User: The target is a YXWGXW repeat-containing protein from Comamonadaceae.

Target sequence: MVAPPAPPPYYNQGAVIIDVPPPAPYEEALPPPPFAGAMWIRGYWGWADGRHEWVPGRWETARPGYRYRSPAWVRDGRGWRLSPGGWTRR

Starting nanobody, numbered sequentially: QVQLQESGGGLVQAGGSLRLSCAASGNVSSIDFMGWYRQAPGKEREFVASITSGGRTKYADSVKGRFTISRDNAKNTVYLQMNSLKPEDTAVYYCAVLQRVASDDDSYELYWGQGTQVTVSS

The two are predicted to dock like this:
Amino acid sequence: MVAPPAPPPYYNQGAVIIDVPPPAPYEEALPPPPFAGAMWIRGYWGWADGRHEWVPGRWETARPGYRYRSPAWVRDGRGWRLSPGGWTRR
Amino acid sequence: QVQLQESGGGLVQAGGSLRLSCAASGNVSSIDFMGWYRQAPGKEREFVASITSGGRTKYADSVKGRFTISRDNAKNTVYLQMNSLKPEDTAVYYCAVLQRVASDDDSYELYWGQGTQVTVSS
Repeated sequence: MVAPPAPPPYYNQGAVIIDVPPPAPYEEALPPPPFAGAMWIRGYWGWADGRHEWVPGRWETARPGYRYRSPAWVRDGRGWRLSPGGWTRR
Repeated sequence: QVQLQESGGGLVQAGGSLRLSCAASGNVSSIDFMGWYRQAPGKEREFVASITSGGRTKYADSVKGRFTISRDNAKNTVYLQMNSLKPEDTAVYYCAVLQRVASDDDSYELYWGQGTQVTVSS
């Protein structure tokens, strides 16, 4: 049995190269965590509807043995590409 | 682990002042965010004030102009000067410290104190 791959999520997958540099990160107030042991993930600038759009910070469950990397805009030729973030094994 | 020691709570009449302190110790490396939250009986814990290592501050609207947060980075200590206290400020005040998990990890771990009671009588 072979199922087709699931479609990619509807958010930006980091393939878009744009000519507009990212703004400075917004400094967020820290909401109370929803559960003990929650880890804070800072917000970042995404891209939607032809402009940078702020993706708010969030609480996530800790993942022992993993590290988190924030999404980041990096130079890619003459433009900017959003490097996706995520958890990776240490 | 990081341990937080709070002090300075107590009973005060409306219009009075209190100064809270919170010192972080233990496995402390580079604390970025230090802050204060409060929880009144029957209510959710709410943000009060925060300060980053660079000195940038934020305040809840309900305390702006009355409360001042400061920190001593050498002592890993945060302070909350609370002036013009109102009965509505009555709550348990919690110190919170956010520390980056590691230099190669962009997630942050939040540590809490045990809380100090502030009671403002009318």

All structures and binding effects here come from predictions, not laboratory measurements.

Is the D104N+D105G design predicted to lose affinity for the target?

Reply: Yes, the predicted loss is large. In the parent, meaning the best design so far, CDR3's Asp104 and Asp105 both form salt bridges with target Arg90. Asp105 also rests against target Arg67 and hydrogen-bonds to the Tyr68 backbone. The swaps remove both negative charges, probably costing that attraction, and no reliable binding arrangement emerges.

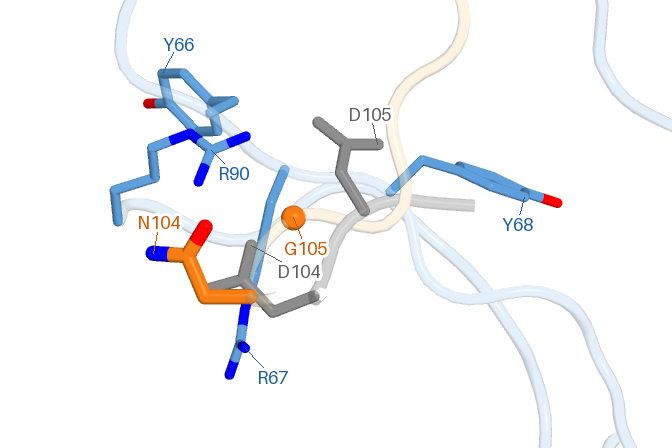
D104N+D105G laid onto the parent's pose near target Arg67, Tyr68 and Arg90, with old side chains gray, new ones orange and target residues blue. Dashes in these pictures mark polar contacts in a single prediction; only those that persist from model to model count as bonds in the text.

User: What's the verdict on T52K+R56K?

Reply: Unfavourable, with much weaker predicted binding. CDR2's Thr52 and Arg56 only graze target Glu27. Lysines might seem suited to that acid, yet the design finds no dependable pose, which those faint contacts don't explain.

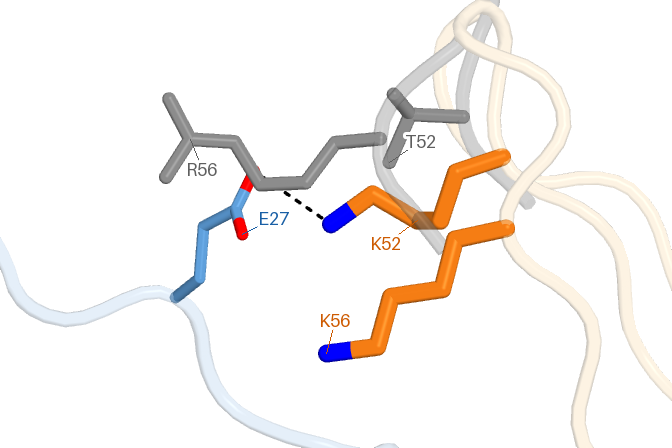
T52K+R56K beside target Glu27.

User: Does D105I+D106V improve predicted binding?

Reply: No, it is a large predicted regression, with no convincing complex. In the parent's CDR3, Asp106 pairs backbones with target Tyr68, lies against Arg69 and hydrogen-bonds to the Ser70 backbone. Branched hydrocarbon side chains can replace neither its side-chain hydrogen bonding nor Asp105's salt bridge, a likely reason.

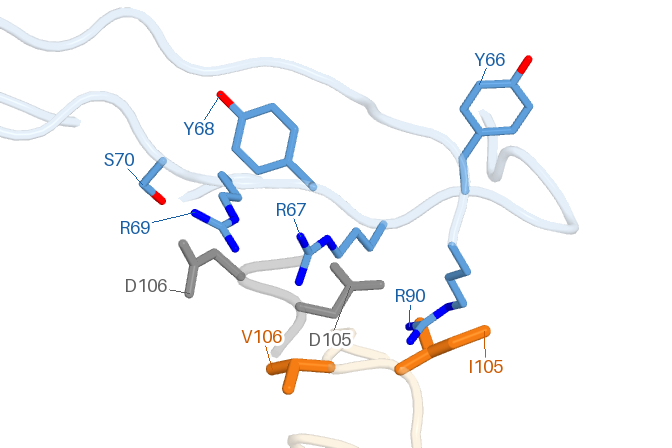
D105I+D106V laid onto the parent's pose near target Arg67, Tyr68, Ser70 and Arg90.

User: Is L98A+S107P predicted to bind worse than the parent?

Reply: Yes, far worse, and its placement is uncertain. In CDR3, Leu98 nestles against target Leu30 and Trp40, while Ser107 touches target Met39. Alanine offers less hydrophobic surface, and proline may distort the loop between two residues that pair with the target's backbone.

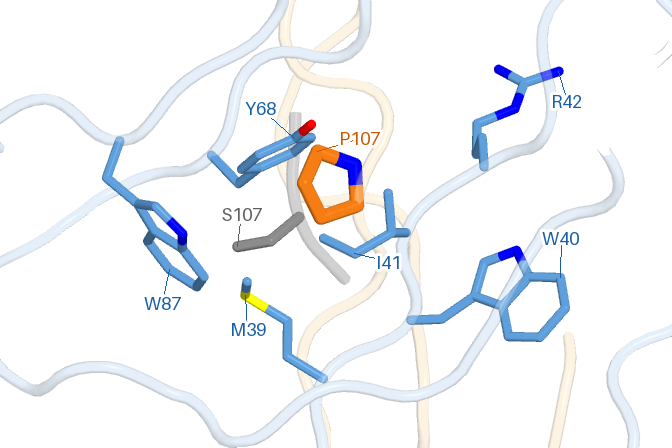
S107P near target Met39, Trp40, Ile41 and Tyr68.

User: Is T52S+S103E predicted to improve on the parent?

Reply: Yes, it is a predicted improvement and becomes the parent. CDR2's Ser52 sits against target Glu27, which threonine only brushed, perhaps because losing a methyl group allows a closer approach. CDR3 position 103 has no lasting contact before or after, though glutamate may suit the target's nearby arginines. Neither swap can be credited alone.

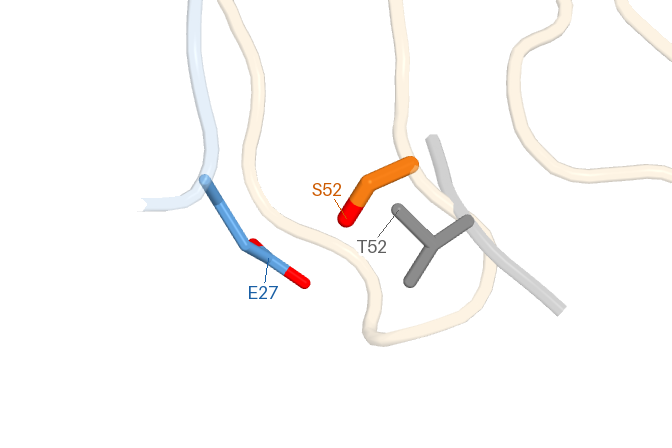
T52S beside target Glu27.

User: Is K58R+S107L predicted to be the better binder?

Reply: Yes, predicted better, so both swaps carry forward. In CDR2, Arg58 keeps lysine's contact with target Ala29 and adds a hydrogen bond to the Glu27 backbone. In CDR3, Leu107 reaches target Met39, Ile41, Tyr68 and Trp87, where serine met only Met39. Binder Asp106 also gains a salt bridge with target Arg69. Filling that hydrophobic patch plausibly helps, though the swaps come together.

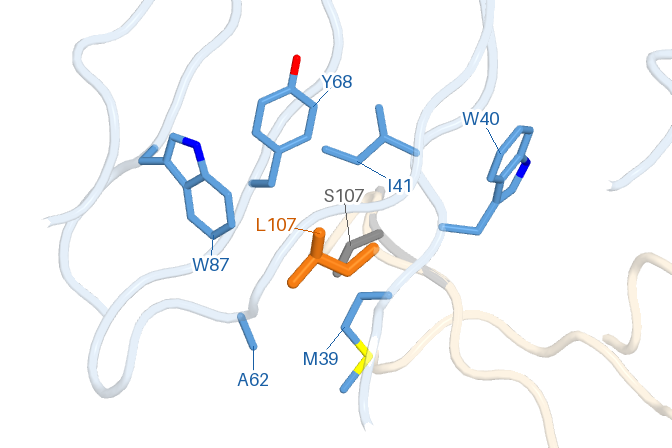
S107L among target Met39, Ile41, Tyr68 and Trp87.

User: Does F33K+V101S+D104N lose predicted affinity?

Reply: No, predicted affinity is about the same, and the parent stays. CDR1's Lys33 trades phenylalanine's contact with target Leu30 for a salt bridge to Glu27 and a hydrogen bond to the Glu28 backbone. CDR3 position 101 remains peripheral. Asn104 merely touches target Arg67, the parent Asp104's salt-bridge partner, and binder Asp105 loses its contacts. Gains and losses may cancel.

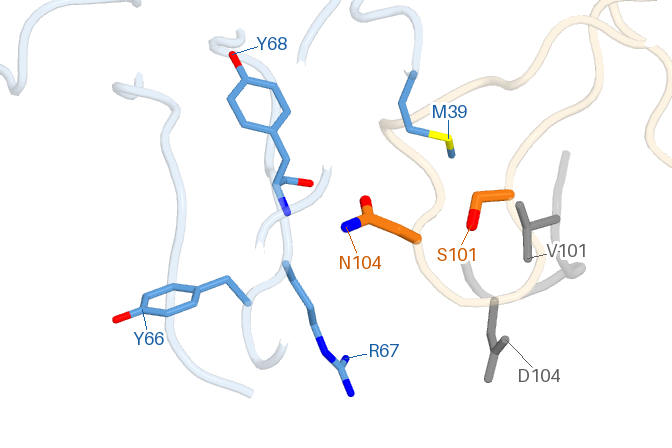
V101S and D104N near target Met39, Arg67 and Tyr68, with the old binder laid onto the new pose.

User: What's the verdict on D32N+D105S?

Reply: Unfavourable: predicted binding weakens. CDR1's Asp32 forms a salt bridge with target Arg42, which asparagine hardly reaches. Ser105 keeps the hydrogen bond to target Tyr68 but loses the bridge to Arg90, and binder Asp106 loses its bridge to target Arg69. Polarity without charge seems insufficient here.

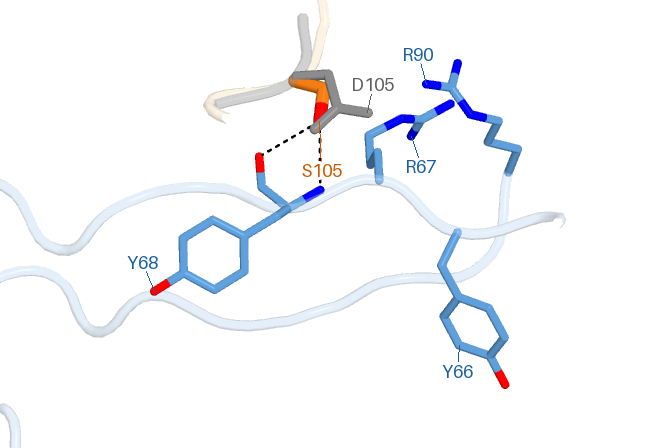
D105S near target Arg67, Tyr68 and Arg90.

User: Does L98W+D106P+Y108E represent a predicted improvement?

Reply: No, a large predicted regression, without a trustworthy pose. All three sit in CDR3. The parent's Tyr108 pairs backbones with target Trp40, lies against it and hydrogen-bonds to Arg42. Glutamate removes that aromatic ring, Pro106 lacks a backbone NH for pairing with target Tyr68, and Trp98 may crowd leucine's spot. Any could contribute.

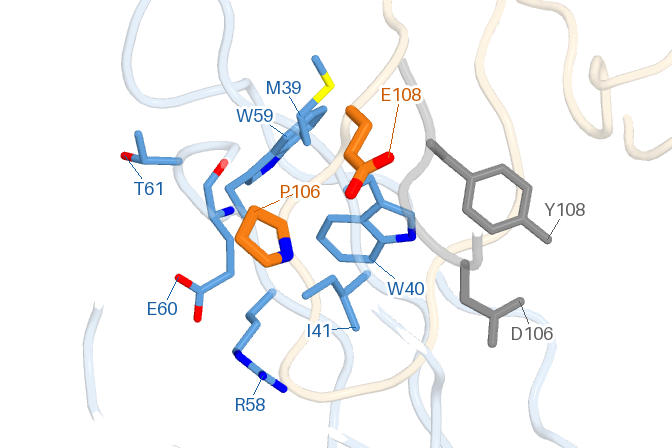
D106P and Y108E laid onto the parent's pose, with target Met39, Trp40, Ile41 and Trp59.

User: Is D105P+Y108T expected to bind worse than the parent?

Reply: Yes, much worse, with no settled pose predicted. Proline removes Asp105's charge and constrains CDR3, while threonine is probably too short to reproduce Tyr108's contacts with target Trp40 and Arg42.

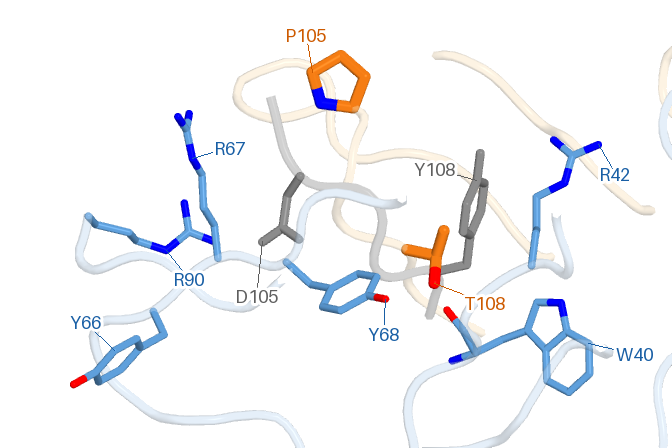
D105P+Y108T laid onto the parent's pose near target Trp40, Arg42, Tyr68 and Arg90.

User: Is D32S+D104Q predicted to improve on the parent?

Reply: No, it is a big predicted step backward. CDR1's Ser32 loses hold of target Arg42. CDR3's Gln104 exchanges the salt bridge with target Arg67 for hydrogen bonds to the Tyr66 and Tyr68 backbones. Binder Asp105 switches to bridging target Arg67 and Arg69, abandoning Tyr68 and Arg90. The new bonds apparently don't repay the lost ones.

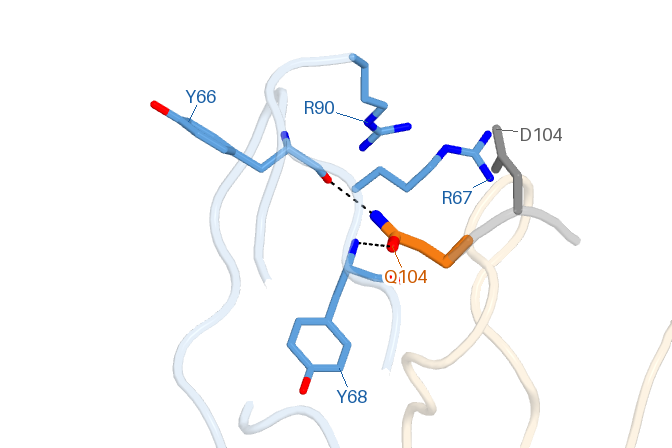
D104Q near target Tyr66, Arg67, Tyr68 and Arg90.

User: Is F33I+D105I predicted to be the better binder?

Reply: No, predicted worse. CDR1's Ile33 only skims target Leu30, where phenylalanine sat snugly. Ile105 still touches target Arg67, but its hydrocarbon side chain can neither hydrogen-bond to Tyr68 nor bridge to Arg90. Both losses may matter.

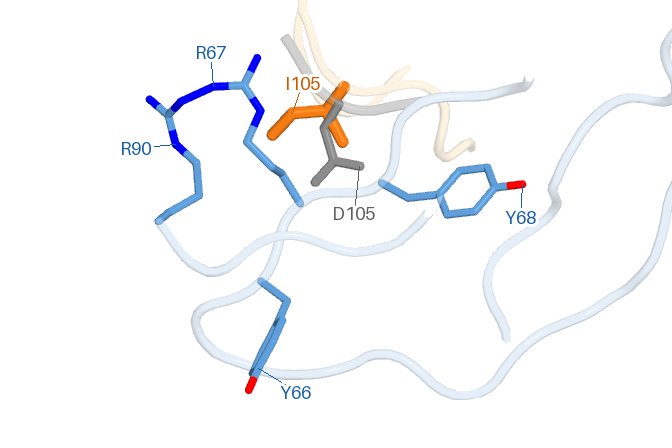
D105I near target Arg67, Tyr68 and Arg90.

User: Is V28T+F33K+R56G predicted to lose affinity?

Reply: No, it gains predicted affinity and becomes the parent. In CDR1, position 28 makes no stable contact either way, while Lys33 forms a salt bridge with target Glu27 and keeps touching Leu30. CDR2's Gly56 gives up the bridge the parent's Arg56 makes to that same glutamate. Framework Tyr37 and Phe47 now meet target Pro32 and Ala29, though binder Asp106 loses its Arg69 bridge. Lysine may suit position 33 by offering both a charged tip and a hydrophobic stem, but its share isn't isolated.

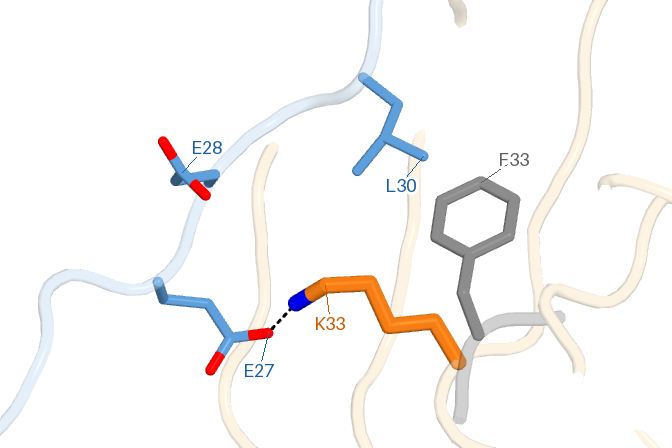
F33K beside target Glu27, Glu28 and Leu30.

User: What's the verdict on D32F+S50P+D105E?

Reply: Unfavourable, with far weaker predicted binding. CDR1's Phe32 touches target Arg42 without a salt bridge. Glu105 keeps the bridge to target Arg90 but loses the Tyr68 hydrogen bond, perhaps through its extra length. CDR2's Pro50, like serine, scarcely meets target Glu28, but it may bend the strand, since binder Ser52 and Arg58 lose their hydrogen bonds to target Glu27.

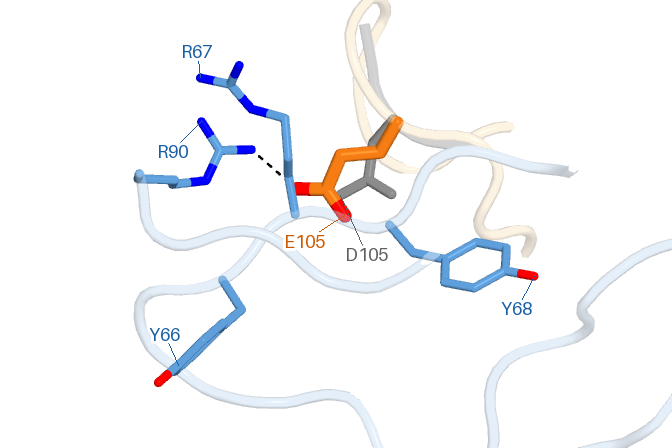
D105E near target Arg67, Tyr68 and Arg90.

User: Does D105F+L107M improve predicted binding?

Reply: No, it is a large predicted regression. In CDR3, Phe105 spreads over target Arg67, Tyr68 and Arg69 but loses aspartate's hydrogen bond and salt bridge. Met107 picks up target Arg67 while dropping leucine's contacts with Ile41 and Ala62, so it may fill the hydrophobic patch less well.

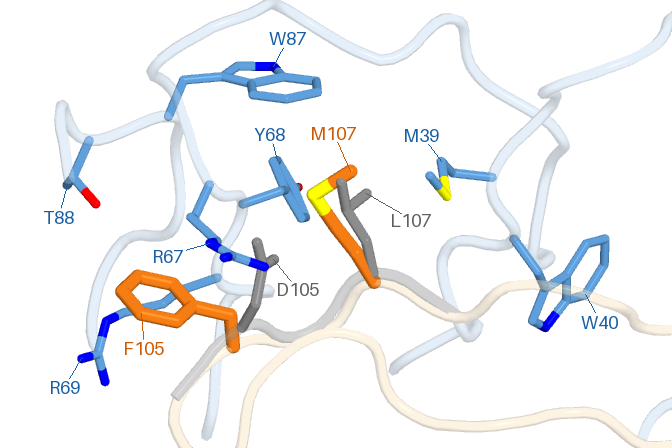
D105F+L107M near target Met39, Arg67, Tyr68, Arg69 and Trp87.

User: Is D104G+D105N+L110A predicted to bind worse than the parent?

Reply: Yes, it is predicted to bind worse. In CDR3, Asp104 has little contact in this parent, as does its glycine replacement. Asn105 keeps the hydrogen bond to target Tyr68 but not the Arg90 bridge. Ala110 retains target Trp59 but loses Pro33, and binder Tyr37 leaves target Pro32. Lost charge and looser packing are both plausible causes.

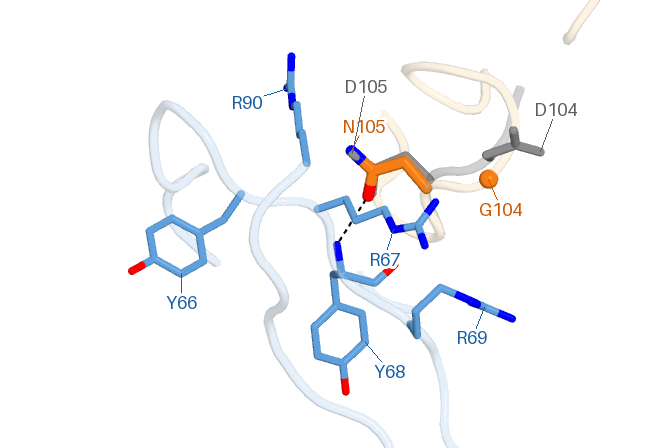
D104G and D105N near target Arg67, Tyr68, Arg69 and Arg90.

User: Is G56R+R58N predicted to improve on the parent?

Reply: No, the prediction is roughly equal, so the parent stays. In CDR2, Arg56 restores a salt bridge with target Glu27. Asn58 keeps the hydrogen bond to that residue's backbone and the Ala29 contact, but no longer lies against Glu27, and binder Ser52 loses its hydrogen bond there. These changes may offset each other.

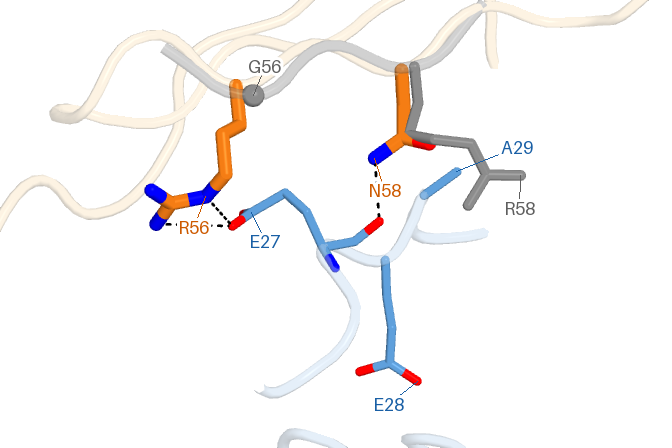
G56R+R58N beside target Glu27, Glu28 and Ala29.

User: Which design is best overall, and what does this target want?

Reply: The best carries V28T+F33K+T52S+R56G+K58R+S103E+S107L, with a confidently modelled interface and far better predicted binding than the start.

Final sequence: QVQLQESGGGLVQAGGSLRLSCAASGNTSSIDKMGWYRQAPGKEREFVASISSGGGTRYADSVKGRFTISRDNAKNTVYLQMNSLKPEDTAVYYCAVLQRVAEDDDLYELYWGQGTQVTVSS

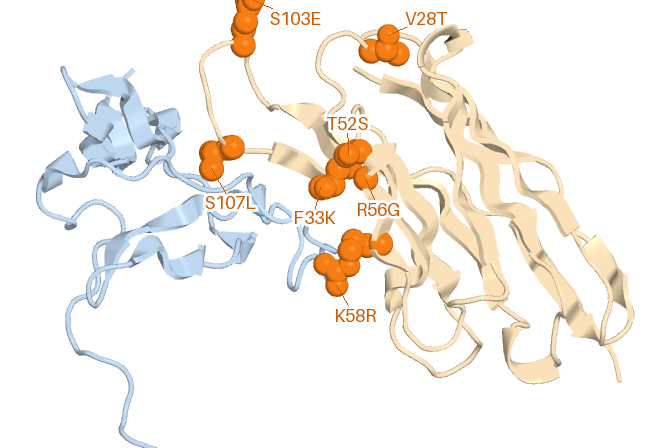
The final complex, target pale blue and binder pale orange, with side chains that differ from the start as orange spheres.

The predictions favor a CDR3 whose Asp106 and Tyr108 pair backbones with target Tyr68 and Trp40. Between them, leucine at 107 covers target Met39, Ile41, Ala62, Tyr68 and Trp87. Binder Leu98, Leu110 and Trp112 add hydrophobic contact around target Leu30, Trp40, Trp59 and Pro33.

They also favor complementary charges: binder Asp32 facing target Arg42, and Asp105 bridging to Arg90 while hydrogen-bonding to Tyr68. Around target Glu27, the preferred set is binder Lys33, Ser52 and Arg58, though an alternative with Arg56 and Asn58 fares comparably.

The predictions argue against replacing Asp32 or Asp105, putting proline at binder positions 105 to 107, placing lysines at both 52 and 56, or shrinking Leu98, Tyr108 or Leu110. Every design tests several swaps together, so these preferences are inferred from combinations.